Engineer: This site mixes greasy side chains with charged ones, so a binder has to cover hydrophobic surface without stranding a charge. The target is a histidine kinase/HSP90-like ATPase domain-containing protein from Micrococcales, and the binder is an 80-residue minibinder.

Target: MEDTVVQSSDEVAPRPQTDAGIPSSRPPERFRPVRSWQLDSVTDLARVRRELLAEITAPHAEPQESLGRVPENMVLVASELATNALQHGLPPTVLSLSADDLDYLLDVCDTDLETTPVLAGERPSGAGGFGLLIAHRLSQEVGWYTTDETKHVWATFPAQR

Starting binder: MITEEELESYLPGYDREEQKRLTFRKYKVLVKQPYSPEEGPLFDPNSPYERAAYDKQVAIAKVLGIYEEAQEYRREYRRR

Analyst: Every structure and binding outcome here is a computed prediction, not a measurement.

Engineer: Is the Y35D mutant worth synthesizing for tighter binding?

Analyst: Probably not; predicted binding looks unchanged. Neither Tyr nor Asp holds a steady target contact from this loop position. The pose shifts and the binder's Tyr14 loses its hydrogen bond to the target's Arg49, at no evident cost. The starting design remains the parent.

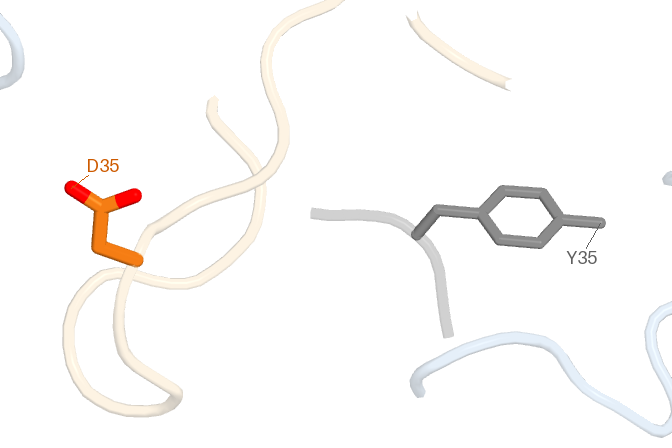
Y35D, with no target residue near enough to draw; close-ups show old side chains in gray, new ones in orange and target residues in blue. The close-ups each come from a single predicted structure, whose polar contacts are dashed; the text counts only contacts that most of the models share.

Engineer: Tighter or looser binding after L30Y?

Analyst: Looser, by prediction. Leu30, on the binder's second helix, rests against the target's Phe130. The mutant has no reliable pose, so I can only infer that a long, rigid phenol fits less well than leucine.

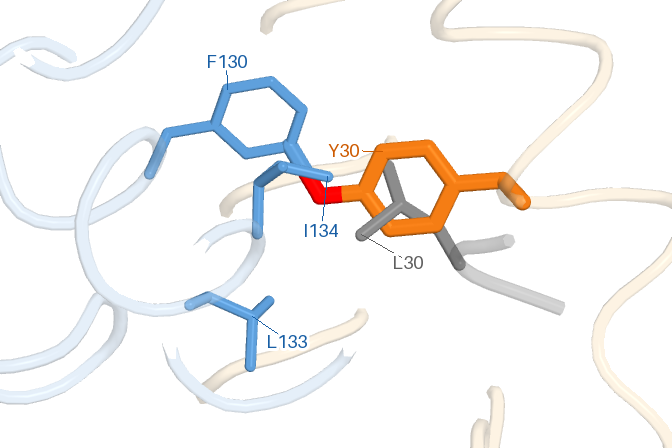
L30Y beside the target's Phe130, Leu133 and Ile134.

Engineer: Summarise the binding consequence of L30W.

Analyst: Reduced binding is expected, again without a trustworthy pose. Tryptophan is amply hydrophobic, so the two aromatic edits together suggest that space near the target's Phe130 is limited.

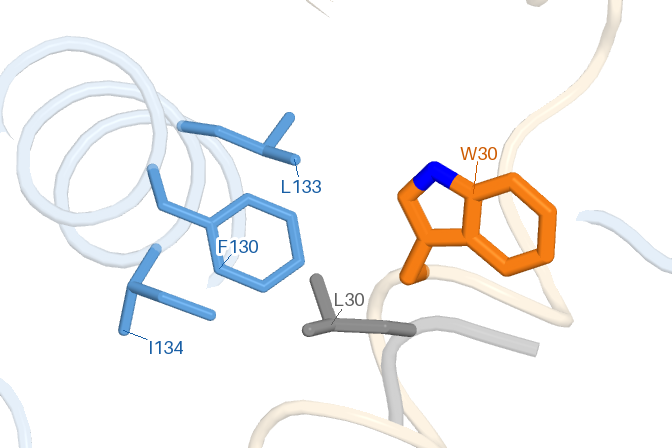
L30W with target residues Phe130, Leu133 and Ile134.

Engineer: Does Y49I weaken the interaction?

Analyst: Yes, it is predicted to. Tyr49, on the binder's third helix, lies against the target's Ser125 and Gly129 and hydrogen-bonds to the Gly129 backbone. The mutant's placement is uncertain, but isoleucine has neither the reach nor the hydroxyl to reproduce that arrangement.

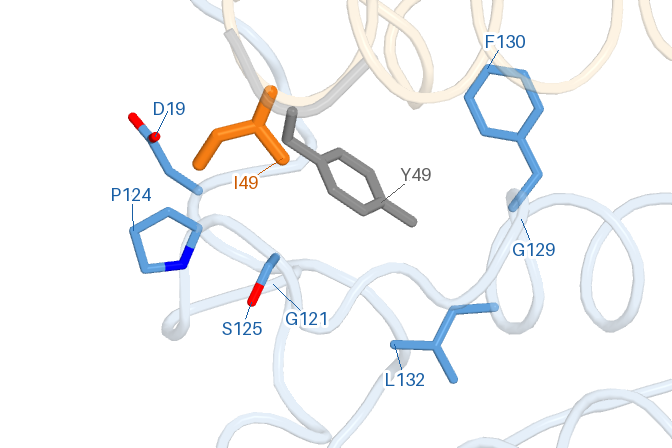
Y49I among target residues including Ser125, Gly129 and Phe130.

Engineer: What is the net effect of Y14K, L30I and S47H together?

Analyst: A large net loss in predicted binding. In the parent, loop residue Tyr14 leans on and hydrogen-bonds to the target's Arg49, Leu30 meets its Phe130, and Ser47 only grazes its Asp19. Lysine could be repelled by that arginine, but with simultaneous edits and no dependable pose, I cannot assign blame.

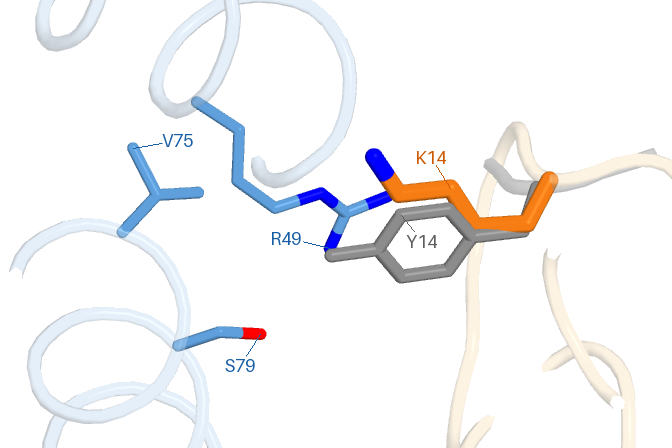
Y14K laid onto the parent's pose, near the target's Arg49, Val75 and Ser79.

Engineer: Is E50V an improvement over the parent?

Analyst: Yes, a large predicted improvement. Glu50, on the third helix, sits close to the target's Asp19, acid against acid. Valine removes that charge and nestles against the target's Leu133, so it plausibly both relieves repulsion and buries hydrophobic surface.

The pose shifts as well. The binder's Leu30 moves from Phe130 to Leu133, its Glu39 gains contact and a hydrogen bond with the target's His136, and its Ser9 gives up a side-chain hydrogen bond to the target's Gln87. This mutant becomes the parent.

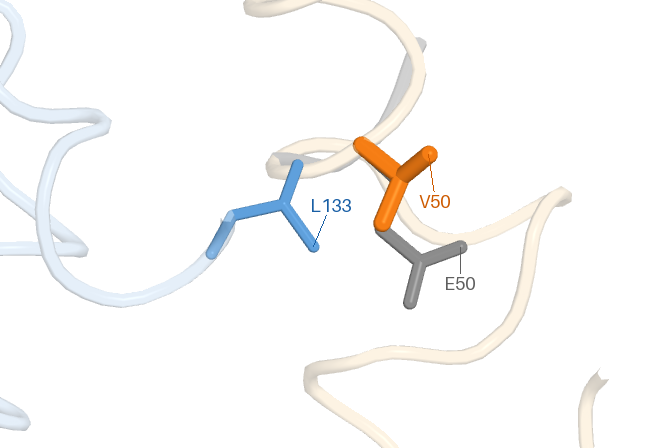
E50V and the target's Leu133, with the old binder laid onto the new pose.

Engineer: Would a mutant with L22I, Q33H and Y35D be worth synthesizing?

Analyst: Yes, likely worth it, as predicted binding improves. On the second helix, Ile22 skims the target's Leu76 just as leucine does. In the loop that follows, His33 settles against the target's Arg137, which glutamine only brushes, while Asp35 loses tyrosine's faint contact with that arginine.

In the shifted pose, the binder's Arg25 meets the target's Glu72 and Leu30 regains Phe130. The binder's Glu39 lets go of His136, and its Tyr14 loses a hydrogen bond to the target's Ser79. A histidine ring can lie well against arginine, but no edit is isolated here. All three carry forward.

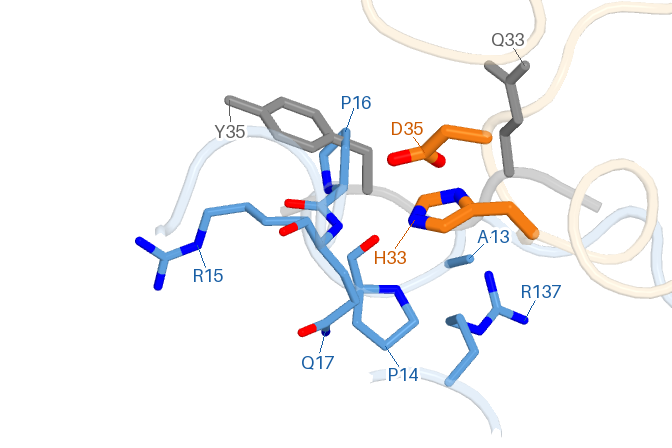
Q33H and Y35D near the target's Arg137 and Ala13 through Gln17, with the old binder laid onto the new pose.

Engineer: Tighter or looser with L30Q, Y49R and Y54F?

Analyst: Much looser in the prediction, with no credible pose. The parent's Leu30 now sits among the target's Phe130, Leu133 and Ile134. On the third helix, Tyr49 only grazes the target's Gly121 and Arg123, and Tyr54 its Phe130. A polar amide in that hydrophobic cluster could be costly, as could one arginine near another; the effects cannot be separated.

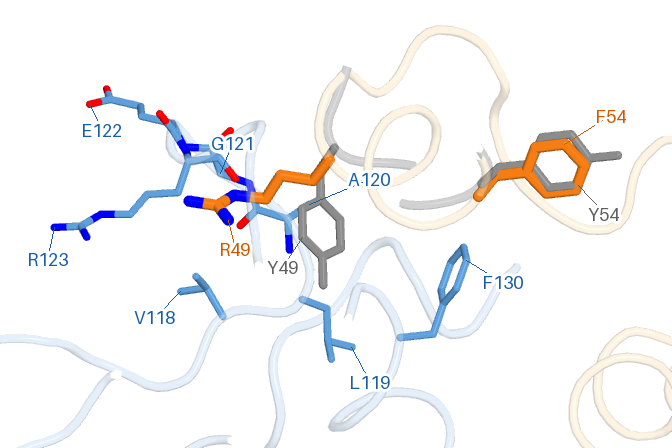
Y49R and Y54F laid onto the parent's pose, near target residues including Gly121, Arg123 and Phe130.

Engineer: How would you summarise S47D?

Analyst: Essentially unaltered binding, as modelled. This loop position has no lasting target contact as either Ser or Asp. The pose adjusts: the binder's Ile22 gains the target's Leu76, Lys26 trades Leu76 for Phe130, Leu42 reaches Arg137, and Leu30 leaves Leu133. These exchanges seem to balance, and the parent stays.

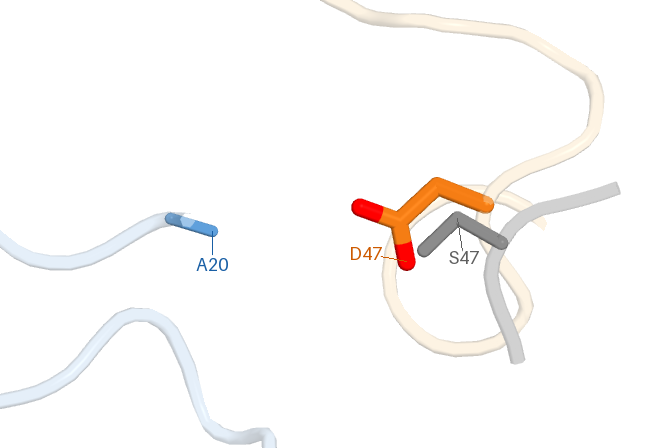
S47D and the target's Ala20, with the old binder laid onto the new pose.

Engineer: Does F43Y weaken the interaction?

Analyst: No, the modelled interaction tightens. Phe43, in the loop before the third helix, touches the target's Phe130 and Leu133. Tyr43 instead lies against the target's His136 and hydrogen-bonds to it, suggesting that the added hydroxyl finds a polar partner at the edge of the hydrophobic patch.

As the pose shifts, the binder's Val29 and Leu42 gain backbone hydrogen bonds with the target's Arg137, and Leu42 also meets His136, although Leu30 loses Phe130. F43Y joins the parent.

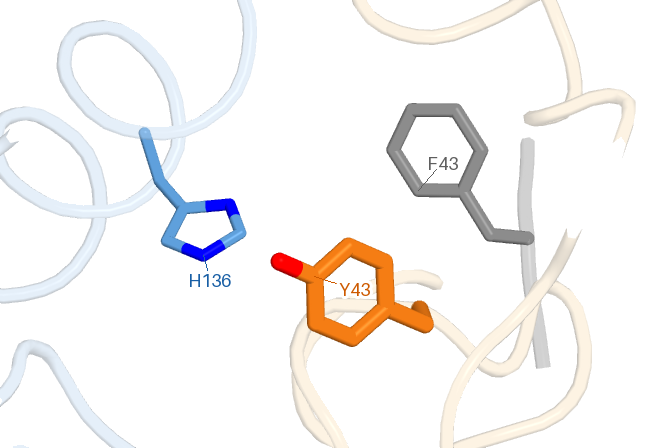
F43Y and the target's His136, with the old binder laid onto the new pose.

Engineer: What is the net effect of S9G, K26G and A53G?

Analyst: A heavy net loss is predicted, and the pose is unresolved. The binder's Ser9, on the first helix, has a backbone hydrogen bond with the target's Gln87. Lys26, on the second, lies along the target's Leu76, Glu80 and Ile134 and forms a salt bridge with Glu80. Ala53, on the third, touches the target's Phe130. Glycine strips away side-chain contacts and tends to destabilize helices, so any of these edits may contribute.

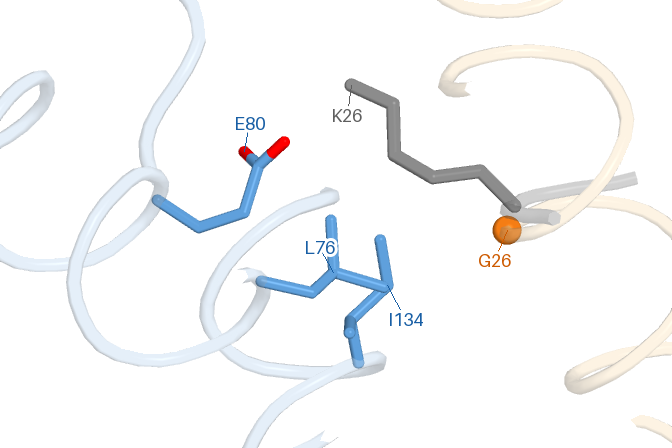
K26G with the target's Leu76, Glu80 and Ile134.

Engineer: Does K26H improve on the parent?

Analyst: No, it is a predicted step backward. His26 keeps the target's Leu76 and Ile134 and adds Phe130, but the salt bridge to Glu80 becomes a hydrogen bond. Elsewhere, the binder's Ile22 gains Leu76, and its Leu30 and Gln57 gain Phe130 as Lys56 loses it. Histidine is mostly neutral, so I infer that lysine's charge is worth more than the added packing.

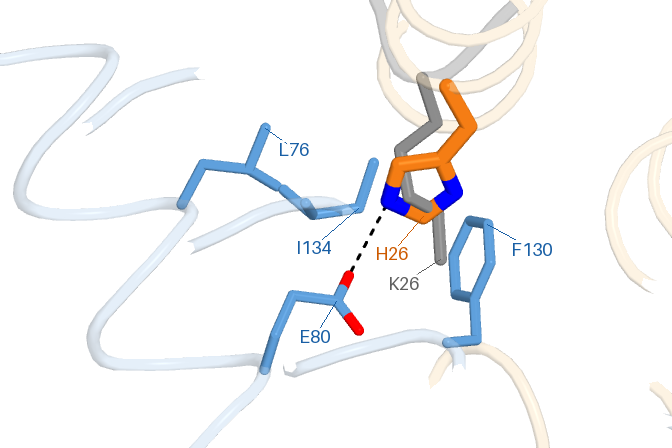
K26H among the target's Leu76, Glu80, Phe130 and Ile134.

Engineer: Is the mutant combining K26E, V29L and V50I worth making?

Analyst: No, it probably binds far worse, and no pose can be trusted. Glu26 would face the target's Glu80 with a like charge. The parent's Val29, on the second helix, fits against the target's Ile134, Arg137 and Leu138, where leucine might be cramped, while Val50 by now only skims Arg137. Charge reversal is a plausible culprit, consistent with K26H, but it is not isolated.

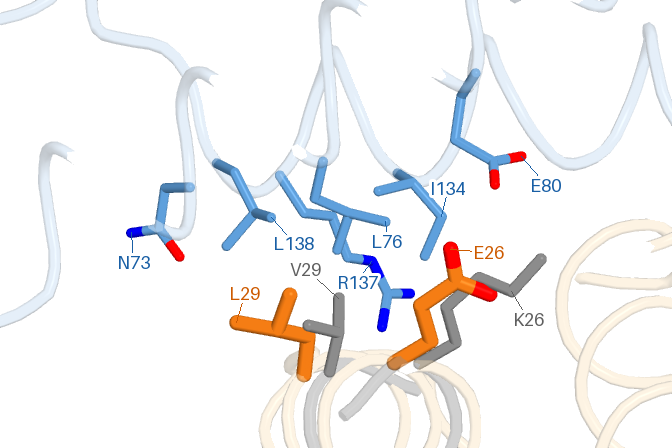
K26E and V29L laid onto the parent's pose, with target residues including Glu80, Ile134, Arg137 and Leu138.

Engineer: Tighter or looser after Y14H?

Analyst: Far looser, the prediction says. The binder's Tyr14 lies against the target's Arg49, whereas histidine hardly reaches it. The larger, electron-rich tyrosine ring probably makes a better partner for arginine, though that contact alone may not explain so large a drop.

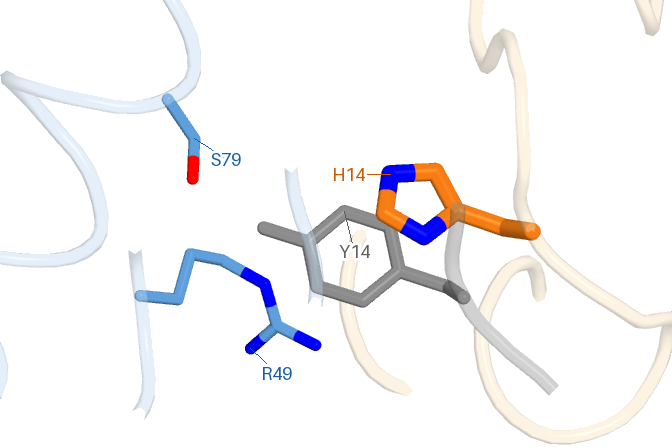
Y14H beside the target's Arg49 and Ser79.

Engineer: Summarise the consequence of Y14R, E39R and A52E.

Analyst: Sharply reduced binding is predicted, with no settled pose. Arg14 would replace the ring beside the target's Arg49 with a like charge. The parent's Glu39, in a loop, has no stable target contact, while its Ala52, on the third helix, touches the target's Phe130, an unpromising neighbour for glutamate. Losing Tyr14 fits the earlier results, but the other edits may share responsibility.

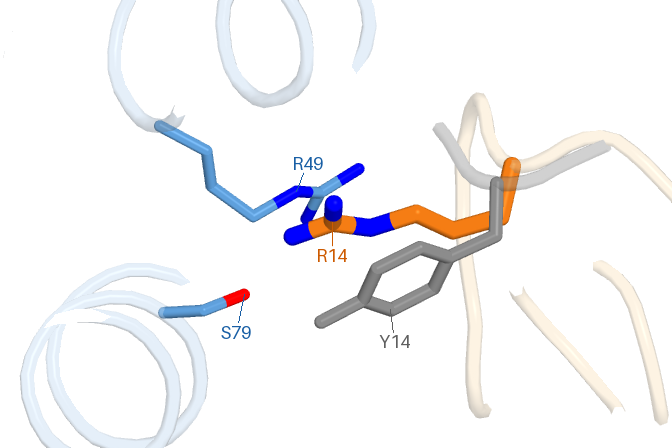
Y14R laid onto the parent's pose, near the target's Arg49 and Ser79.

Engineer: Does A53D weaken the interaction?

Analyst: Yes, the computed interaction weakens. The binder's Ala53 sits against the target's Phe130, but aspartate only brushes Gly126, Gly129 and Phe130. A carboxylate is probably hard to bury there without a positive partner.

The pose shifts, giving the binder's Arg25 a salt bridge with the target's Glu72. Its Lys26 and Leu30 move onto Phe130, leaving Leu76 and Leu133 respectively, and Val29 loses its backbone hydrogen bond with Arg137.

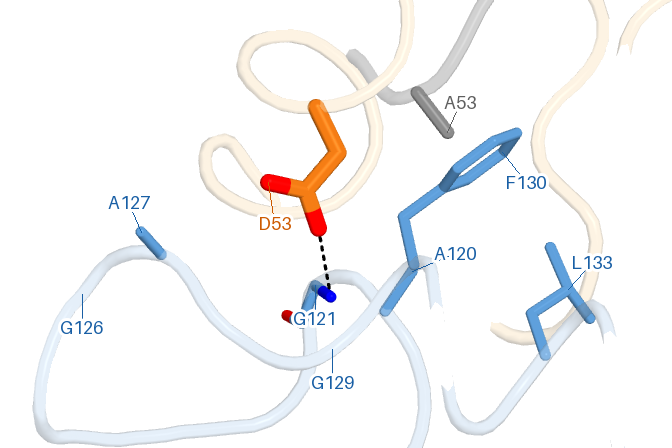
A53D near target residues including Gly126, Gly129 and Phe130, with the old binder laid onto the new pose.

Engineer: Which design comes out best overall?

Analyst: The one carrying L22I, Q33H, Y35D, F43Y and E50V. It is predicted to bind far better than the start, with a confidently modelled interface.

Final binder: MITEEELESYLPGYDREEQKRITFRKYKVLVKHPDSPEEGPLYDPNSPYVRAAYDKQVAIAKVLGIYEEAQEYRREYRRR

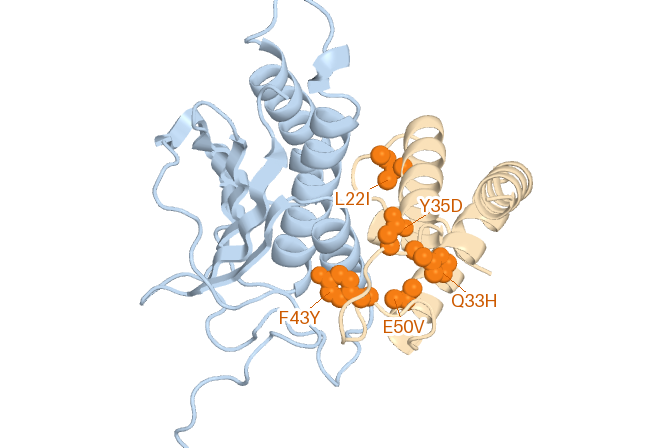
The final complex, with the target in pale blue, the binder in pale orange and side chains that differ from the start as orange spheres.

Engineer: So what does this target want from a binder?

Analyst: The predictions favor modest hydrophobic side chains around the target's Phe130, Leu133, Ile134 and Leu138, supplied by the binder's Val29, Leu30, Ala52 and Ala53. At binder position 50, they prefer valine to an acid near the target's Asp19.

Around that patch, they favor Lys26 pairing with the target's Glu80, Tyr14 against its Arg49, and Tyr43 hydrogen-bonding to its His136. The modelled interface also includes the binder's Arg25 at the target's Glu72 and Asn73, and backbone hydrogen bonds from Ser9 to Gln87, Pro12 and Gly13 to Arg49, and Val29 and Leu42 to Arg137, though these are not tested separately.

They disfavor large aromatics at binder position 30, aspartate at 53, histidine at 14 or 26, and, in the starting pose, isoleucine at 49. Loop positions 35 and 47, which lack steady contacts, accept aspartate with little predicted effect.